Interviewer: The starting design is an 84-residue minibinder against a bacterial BrnT family toxin.

The target is: MEVEFDEVKRQQNIDKHGIDLLYGALIFDGLTVEAPDTRNDYGEDRIVAIGFVDDLCIVTVYVQRGSVIRLISTRKGGRRDRRKYEEAISRRGAGA

The binder is: MKKLKEKRPIVLLDGDKIILFGSLEIFEDGTARLRDYPAEKISDSVFVIETDDFTVEIDIEKKEMKPLGDGLKETDQQKVVVSN

Folding the sequences together gives this model.
Amino acid sequence: MEVEFDEVKRQQNIDKHGIDLLYGALIFDGLTVEAPDTRNDYGEDRIVAIGFVDDLCIVTVYVQRGSVIRLISTRKGGRRDRRKYEEAISRRGAGA
Amino acid sequence: MKKLKEKRPIVLLDGDKIILFGSLEIFEDGTARLRDYPAEKISDSVFVIETDDFTVEIDIEKKEMKPLGDGLKETDQQKVVVSN
Repeated sequence: MEVEFDEVKRQQNIDKHGIDLLYGALIFDGLTVEAPDTRNDYGEDRIVAIGFVDDLCIVTVYVQRGSVIRLISTRKGGRRDRRKYEEAISRRGAGA
Repeated sequence: MKKLKEKRPIVLLDGDKIILFGSLEIFEDGTARLRDYPAEKISDSVFVIETDDFTVEIDIEKKEMKPLGDGLKETDQQKVVVSN
């Protein structure tokens, strides 16, 4: 998997969210819960991914461009994001 | 079996591309790994990581990287991003 980013957007992500955009790449080291962002017509296929870096829940938005993904934004996940992740992972696991 | 001492999320960059990322795990017996890749601990801050495609030396304190061998060409746009 190749990952790319825009340095200007990386700085904007720090200014807006207090977190480095590149943390969004680190969640793909583990299991992610992903869904298309279909609430708006962005003119591109944005995907929202929920994952973790250590104990920190991270939500990243990216665009798939062939075999390359481009990071758009990264933020800390909240209580609702953690719940979505836990519920989705529970469904994928064979019965608990 | 091995007892984890420290876990450091790292991202290796070459310009605007991420060429390697993951959690560097350092164990109490002095061994290390990055995800499923073996890592040799050279010092408290320097590690050699051997991937399927290339081998790289990183310094997590200086936030520098140096390709080893022929799998990855050294550039002046290569750097290490470390959490904390």

How does it sit?

Designer: Its first two strands cover a largely hydrophobic patch. Binder P9, V11, L13, I18 and F21 meet a surface that includes target V3, F5, L22 and L26, while binder D16 and I18 form backbone hydrogen bonds with target F5 and V3. Around these, binder K7 pairs with target D54, binder S23 and R35 meet target D29, and binder S83 meets target Y23. All structures and binding effects here are computed, and only experiments could confirm them.

Interviewer: What happens with K7E and S23T in the binder?

Designer: Predicted binding is weaker. Binder K7 has a salt bridge to target D54, and the backbone of binder S23 hydrogen-bonds to target D29. Glutamate would plausibly repel that first aspartate, but the design has no reliable pose, and the edits cannot be separated.

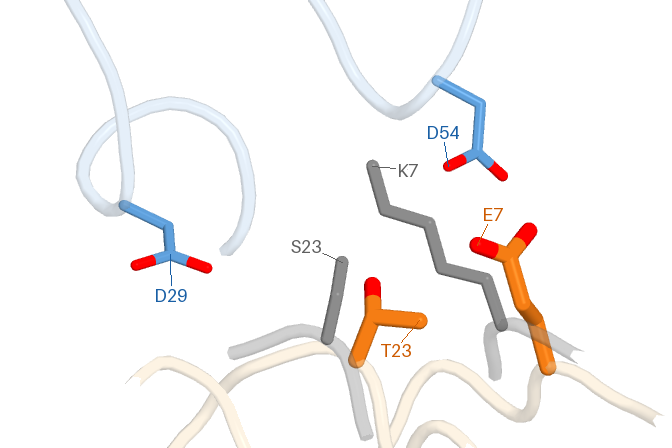
K7E and S23T beside target D29 and D54, with old side chains gray, new ones orange and target residues blue. Only one of the repeated predictions is pictured each time, with dashes for its possible hydrogen bonds; only those that persist from model to model count as bonds in the text.

Interviewer: And P9V with I18V?

Designer: The pair is predicted to destabilize the complex. Binder P9 rests against target L26 and V53, and binder I18 against target V3 and L22. Replacing proline frees the backbone, while shortening isoleucine removes hydrophobic surface. Either could matter, though the new contacts are uncertain.

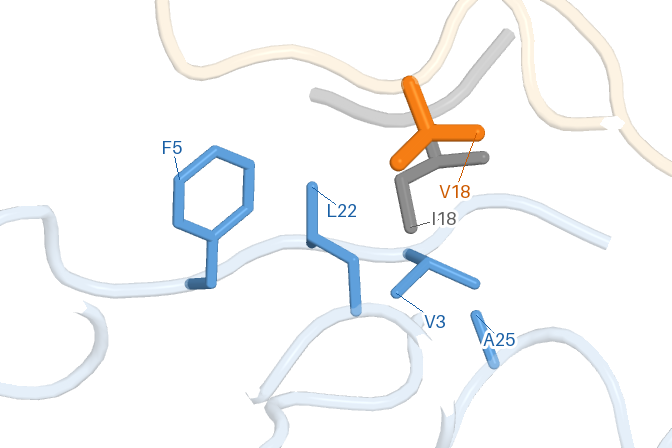
I18V among target V3, F5, L22 and A25.

Interviewer: How about I10W and R35K?

Designer: This is expected to be a weaker binder. Binder I10 only grazes target L26, and binder R35 lies against target D29. Tryptophan adds considerable bulk, and lysine keeps the charge but loses arginine's flat tip. No dependable pose shows which matters.

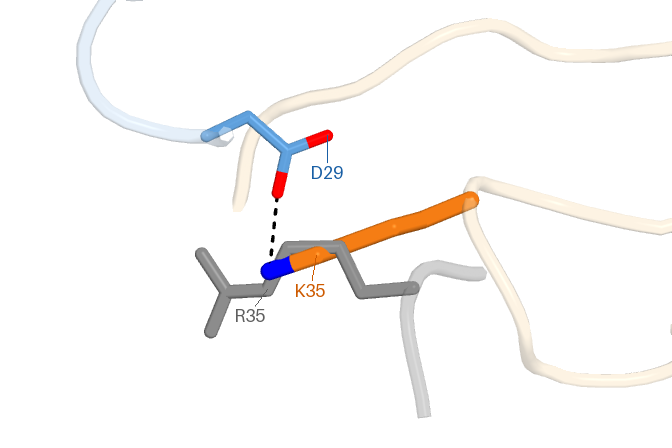
R35K next to target D29.

Interviewer: What do F21I and N84R do?

Designer: They weaken predicted binding, so the start remains the running best. Binder F21 spans target M1, A25, L26, F28 and D29, whereas binder N84 just brushes target Y23. Isoleucine may not cover what the ring covers, although this design cannot be placed with confidence.

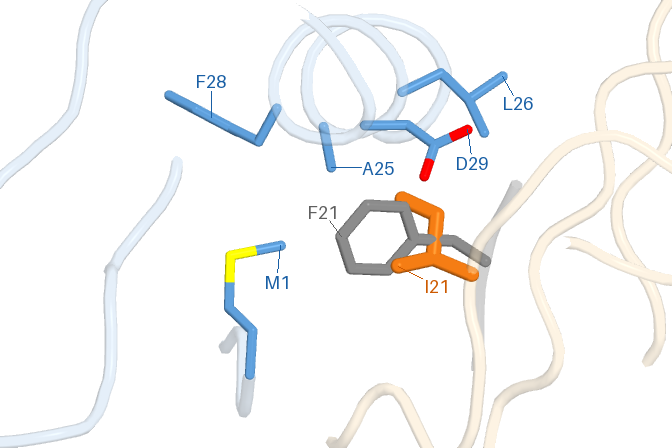
F21I with target M1, A25, L26, F28 and D29.

Interviewer: What about D16N with S83I?

Designer: Predicted binding is stronger, and both edits enter the running best. Binder N16 keeps the backbone bond to target F5. Binder I83 gives up serine's hydrogen bond to target Y23 but lies against target L22, Y23 and L26, while binder V11 and V81 gain contact with target L22. Broader hydrophobic cover may help, as may removing a negative charge near an acidic target.

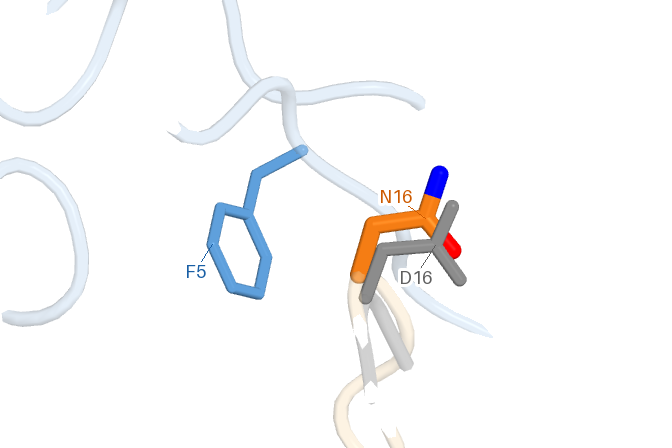
D16N beside target F5.

Interviewer: From there, N16Y and I18W?

Designer: They are predicted to destabilize the complex greatly. Both positions make backbone bonds to the target, and binder I18 fits against target V3, F5 and L22. Large rings might crowd that pairing, but no trustworthy pose emerges to show it.

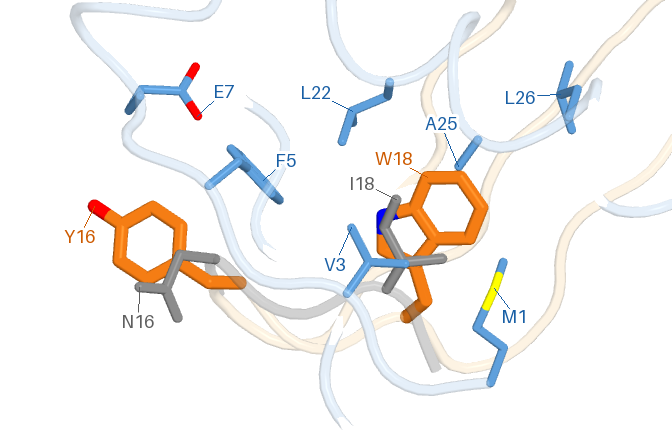
I18W and N16Y near target V3, F5, E7 and L22.

Interviewer: How do K17G and V81M fare?

Designer: Predicted binding is much weaker, with the placement unresolved. Binder K17 skims target V3, E4 and F5, and binder V81 touches target L22. Glycine could loosen the binder's second strand, and methionine trades a compact, strand-favoring side chain for a long, flexible one.

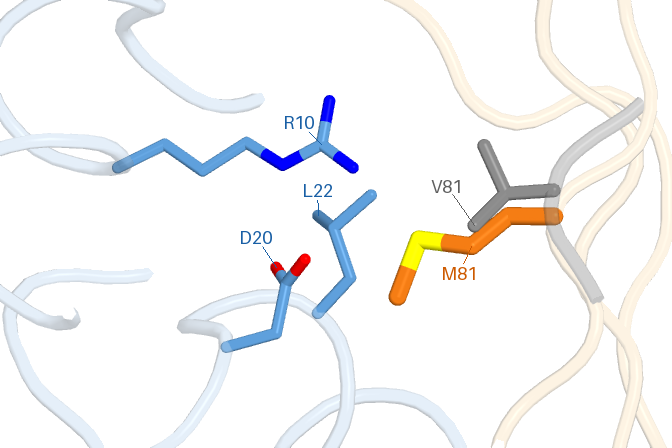
V81M near target R10, D20 and L22.

Interviewer: And R35E with I83V?

Designer: This design is expected to be a far weaker binder. In the running best, binder R35 forms a salt bridge with target D29, so glutamate would put like charges together. Valine also trims the side chain facing target L22, Y23 and L26. Repulsion is a reasonable inference, though the new arrangement is unclear.

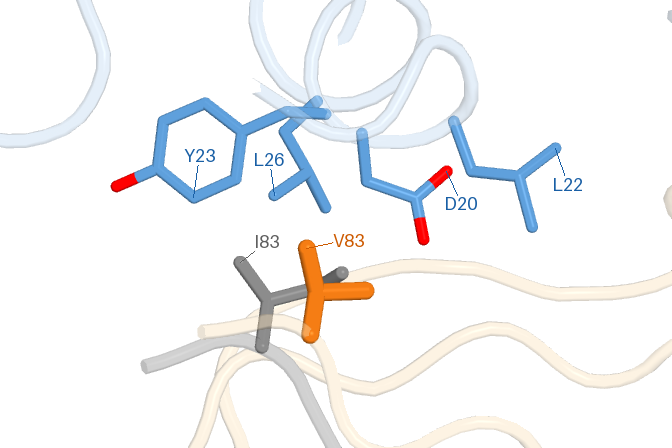
I83V with target D20, L22, Y23 and L26.

Interviewer: What comes of I83A and N84Q?

Designer: Predicted binding is essentially unchanged, and the running best stays. Binder A83 touches only target Y23, binder V81 loses target L22, and binder Q84 keeps the backbone hydrogen bond to target Y23. The contacts don't explain why those losses cost so little. Tolerance of alanine does hint that R35E is the larger problem in the previous design.

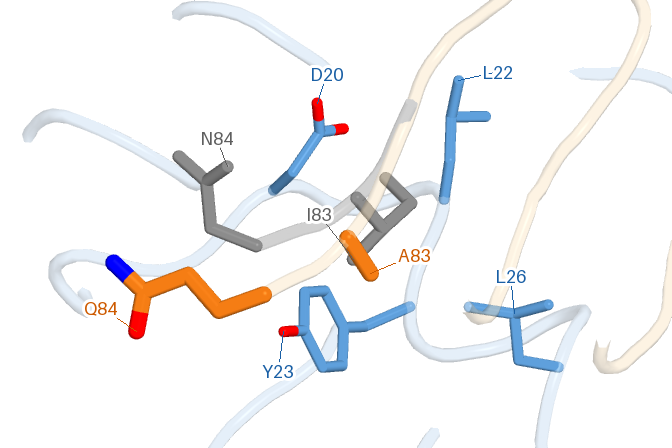
I83A and N84Q beside target D20, L22, Y23 and L26.

Interviewer: What about R35F and V81L?

Designer: Together they are predicted to destabilize the complex severely. Phenylalanine cannot keep binder R35's salt bridge to target D29, and leucine reshapes the side chain meeting target L22. With no credible pose, both remain possible causes.

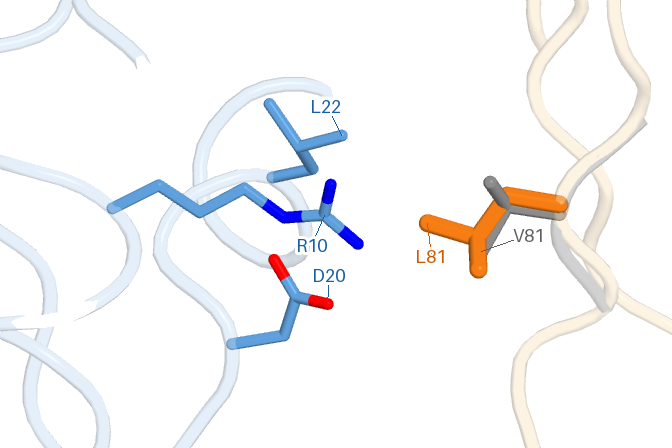
V81L near target R10, D20 and L22.

Interviewer: And I18V combined with F21I?

Designer: Predicted binding is far weaker, and the binder finds no clear position. Both edits shrink side chains on its second strand, which in the running best covers target V3, F5, L22, A25 and L26. They probably leave that patch underfilled, though neither edit appears alone.

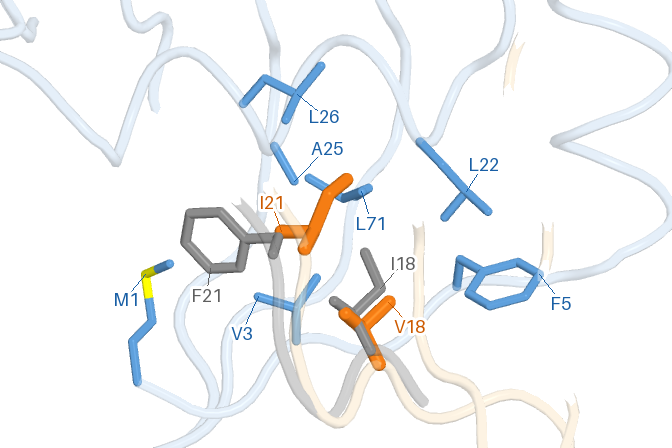
F21I and I18V among target M1, V3, F5, L22, A25 and L26.

Interviewer: How about L13R with N16Q?

Designer: They are predicted to stabilize the complex, making this the running best. Binder R13 keeps contact with target F5, loses target L22 and forms a salt bridge with target E7, despite sitting near the positive target R10. Binder Q16 keeps its backbone bond, rests against target F5 and D6, and hydrogen-bonds to the backbone of target E7. These additions may outweigh the losses, which include binder V11's contact with target L26.

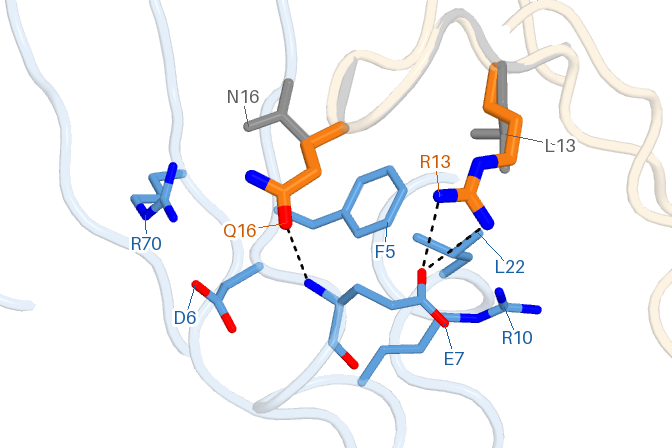
N16Q and L13R with target F5, D6, E7, R10 and L22.

Interviewer: What happens with P9V and I10L?

Designer: The result is expected to be a much weaker binder. Binder V9 scarcely reaches target L26, which binder L10 and R8 now contact. The salt bridge to target D54 passes from binder K7 to R8, binder L12 meets target F5, and binder V11 loses target L22. This suggests the first strand sits differently, with new contacts that fail to compensate.

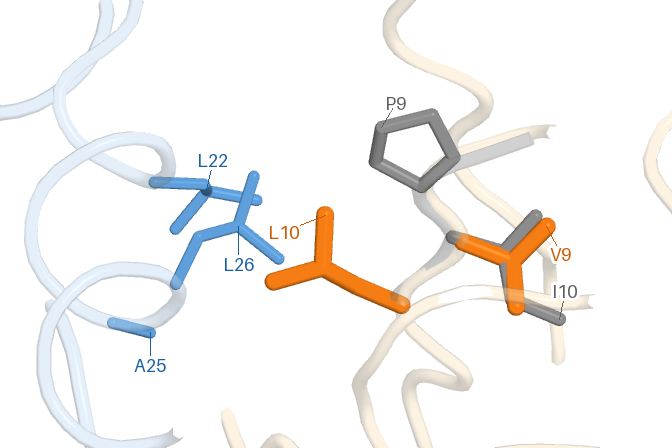
I10L and P9V near target L22, A25 and L26, with the old binder laid onto the new pose.

Interviewer: And I10K with I83A?

Designer: Predicted binding is much weaker, with no reliable arrangement. Binder I10 only brushes target L26, while binder I83 meets target L22 and Y23. Since I83A is tolerated in an earlier design, suspicion falls on the lysine, perhaps through the binder's own fold, but the backgrounds differ.

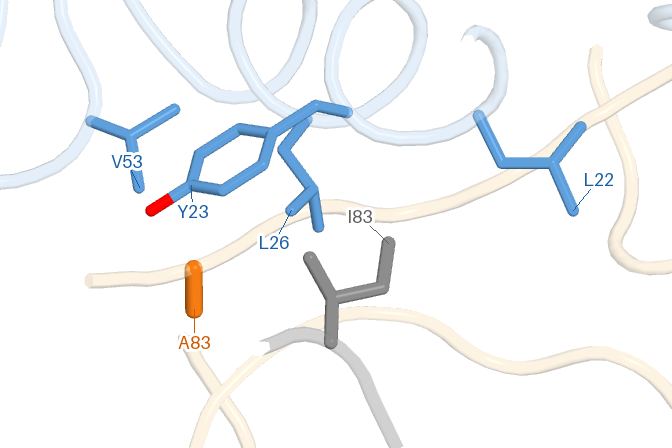
I83A near target L22, Y23, L26 and V53, with the variant laid onto the earlier design's pose.

Interviewer: What do Q16N and G71N do?

Designer: They leave predicted binding about level and are not kept. Binder N16 retains the backbone bond and contact with target F5 but loses target D6 and E7. Binder position 71 makes no lasting target contact either way. Glutamine's extra contacts therefore seem dispensable here.

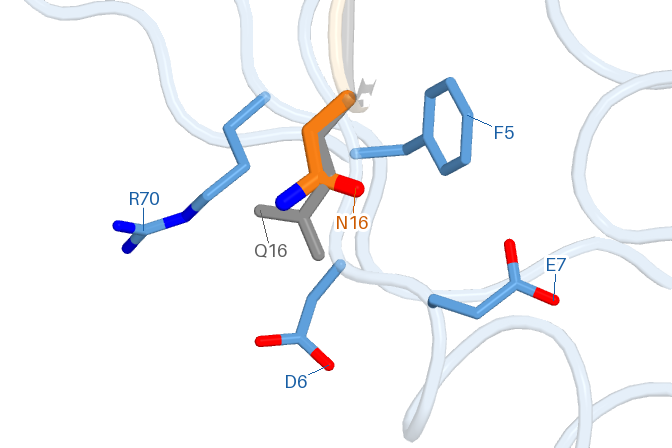
Q16N beside target F5, D6, E7 and R70.

Interviewer: How do R13A and I18L fare?

Designer: This is expected to be an about equally strong binder, so the running best stands. Binder A13 still touches target F5, while binder K79 takes over the salt bridge to target E7, also near target R10. Binder L18 keeps its backbone bond but loses target L22, and binder F21 loses target M1, F28 and D29. The replacement bridge and binder V11's renewed contact with target L26 may compensate.

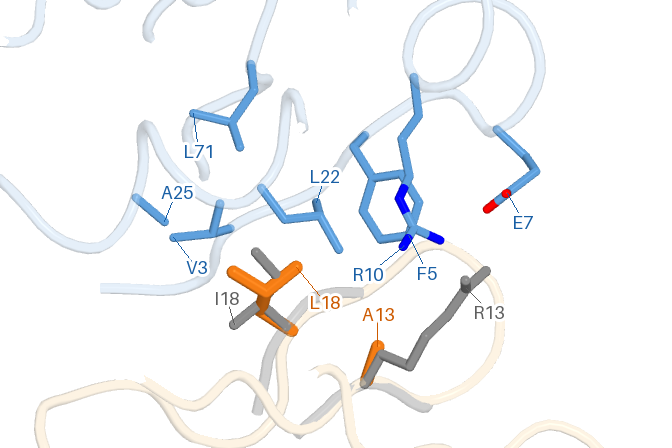
I18L and R13A among target V3, F5, E7, R10 and L22.

Interviewer: What about R13L with I83W?

Designer: Predicted binding is much stronger, and both edits are kept. Binder L13 gives up the bridge to target E7, but regains target L22 alongside F5 and removes the like charge near target R10. Binder W83 extends beyond target L22 and Y23 to D20 and L26, while binder V11 and V81 lose target L22. The broad ring and restored leucine plausibly cover this helix face better, though neither can take sole credit.

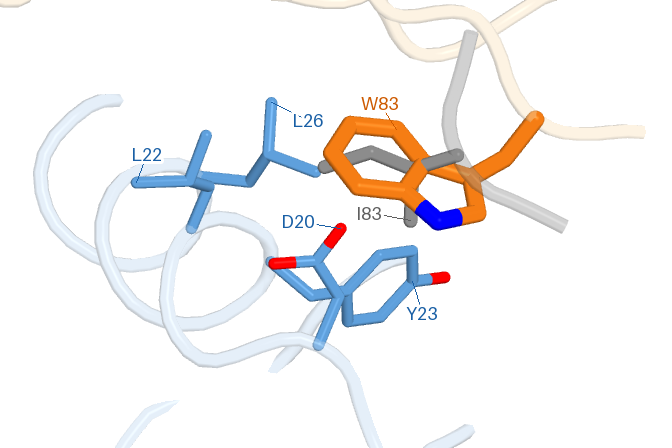
I83W with target D20, L22, Y23 and L26.

Interviewer: Which design is best overall?

Designer: That one, which is expected to be a far stronger binder than the start and has a confidently modelled interface. Its net edits are D16Q and S83W.

Its sequence is: MKKLKEKRPIVLLDGQKIILFGSLEIFEDGTARLRDYPAEKISDSVFVIETDDFTVEIDIEKKEMKPLGDGLKETDQQKVVVWN

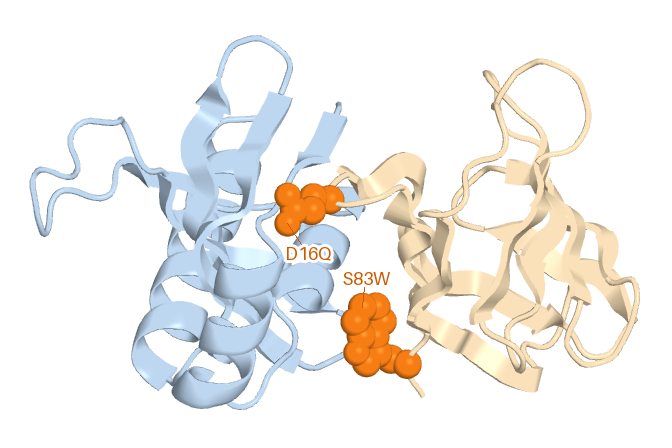
The whole final complex, with the target pale blue, the binder pale orange and side chains that differ from the start as orange spheres.

Interviewer: What does this target want from a binder?

Designer: The predictions favor hydrophobic cover over target V3, F5, L22, Y23 and L26. On the binder, that means tryptophan at 83 together with leucine at 13, phenylalanine at 21, proline at 9 and isoleucine at 18, where leucine also appears tolerable. They favor backbone pairing through binder positions 16 and 18, with a neutral amide at 16, and positive binder K7 and R35 facing target D54 and D29.

They disfavor designs that reverse those charges or otherwise replace binder R35, remove the ring at 21, put valine or tryptophan at 18, or alter binder P9, I10, K17 or V81. Because the edits come in pairs, these warnings apply most firmly to the combinations described.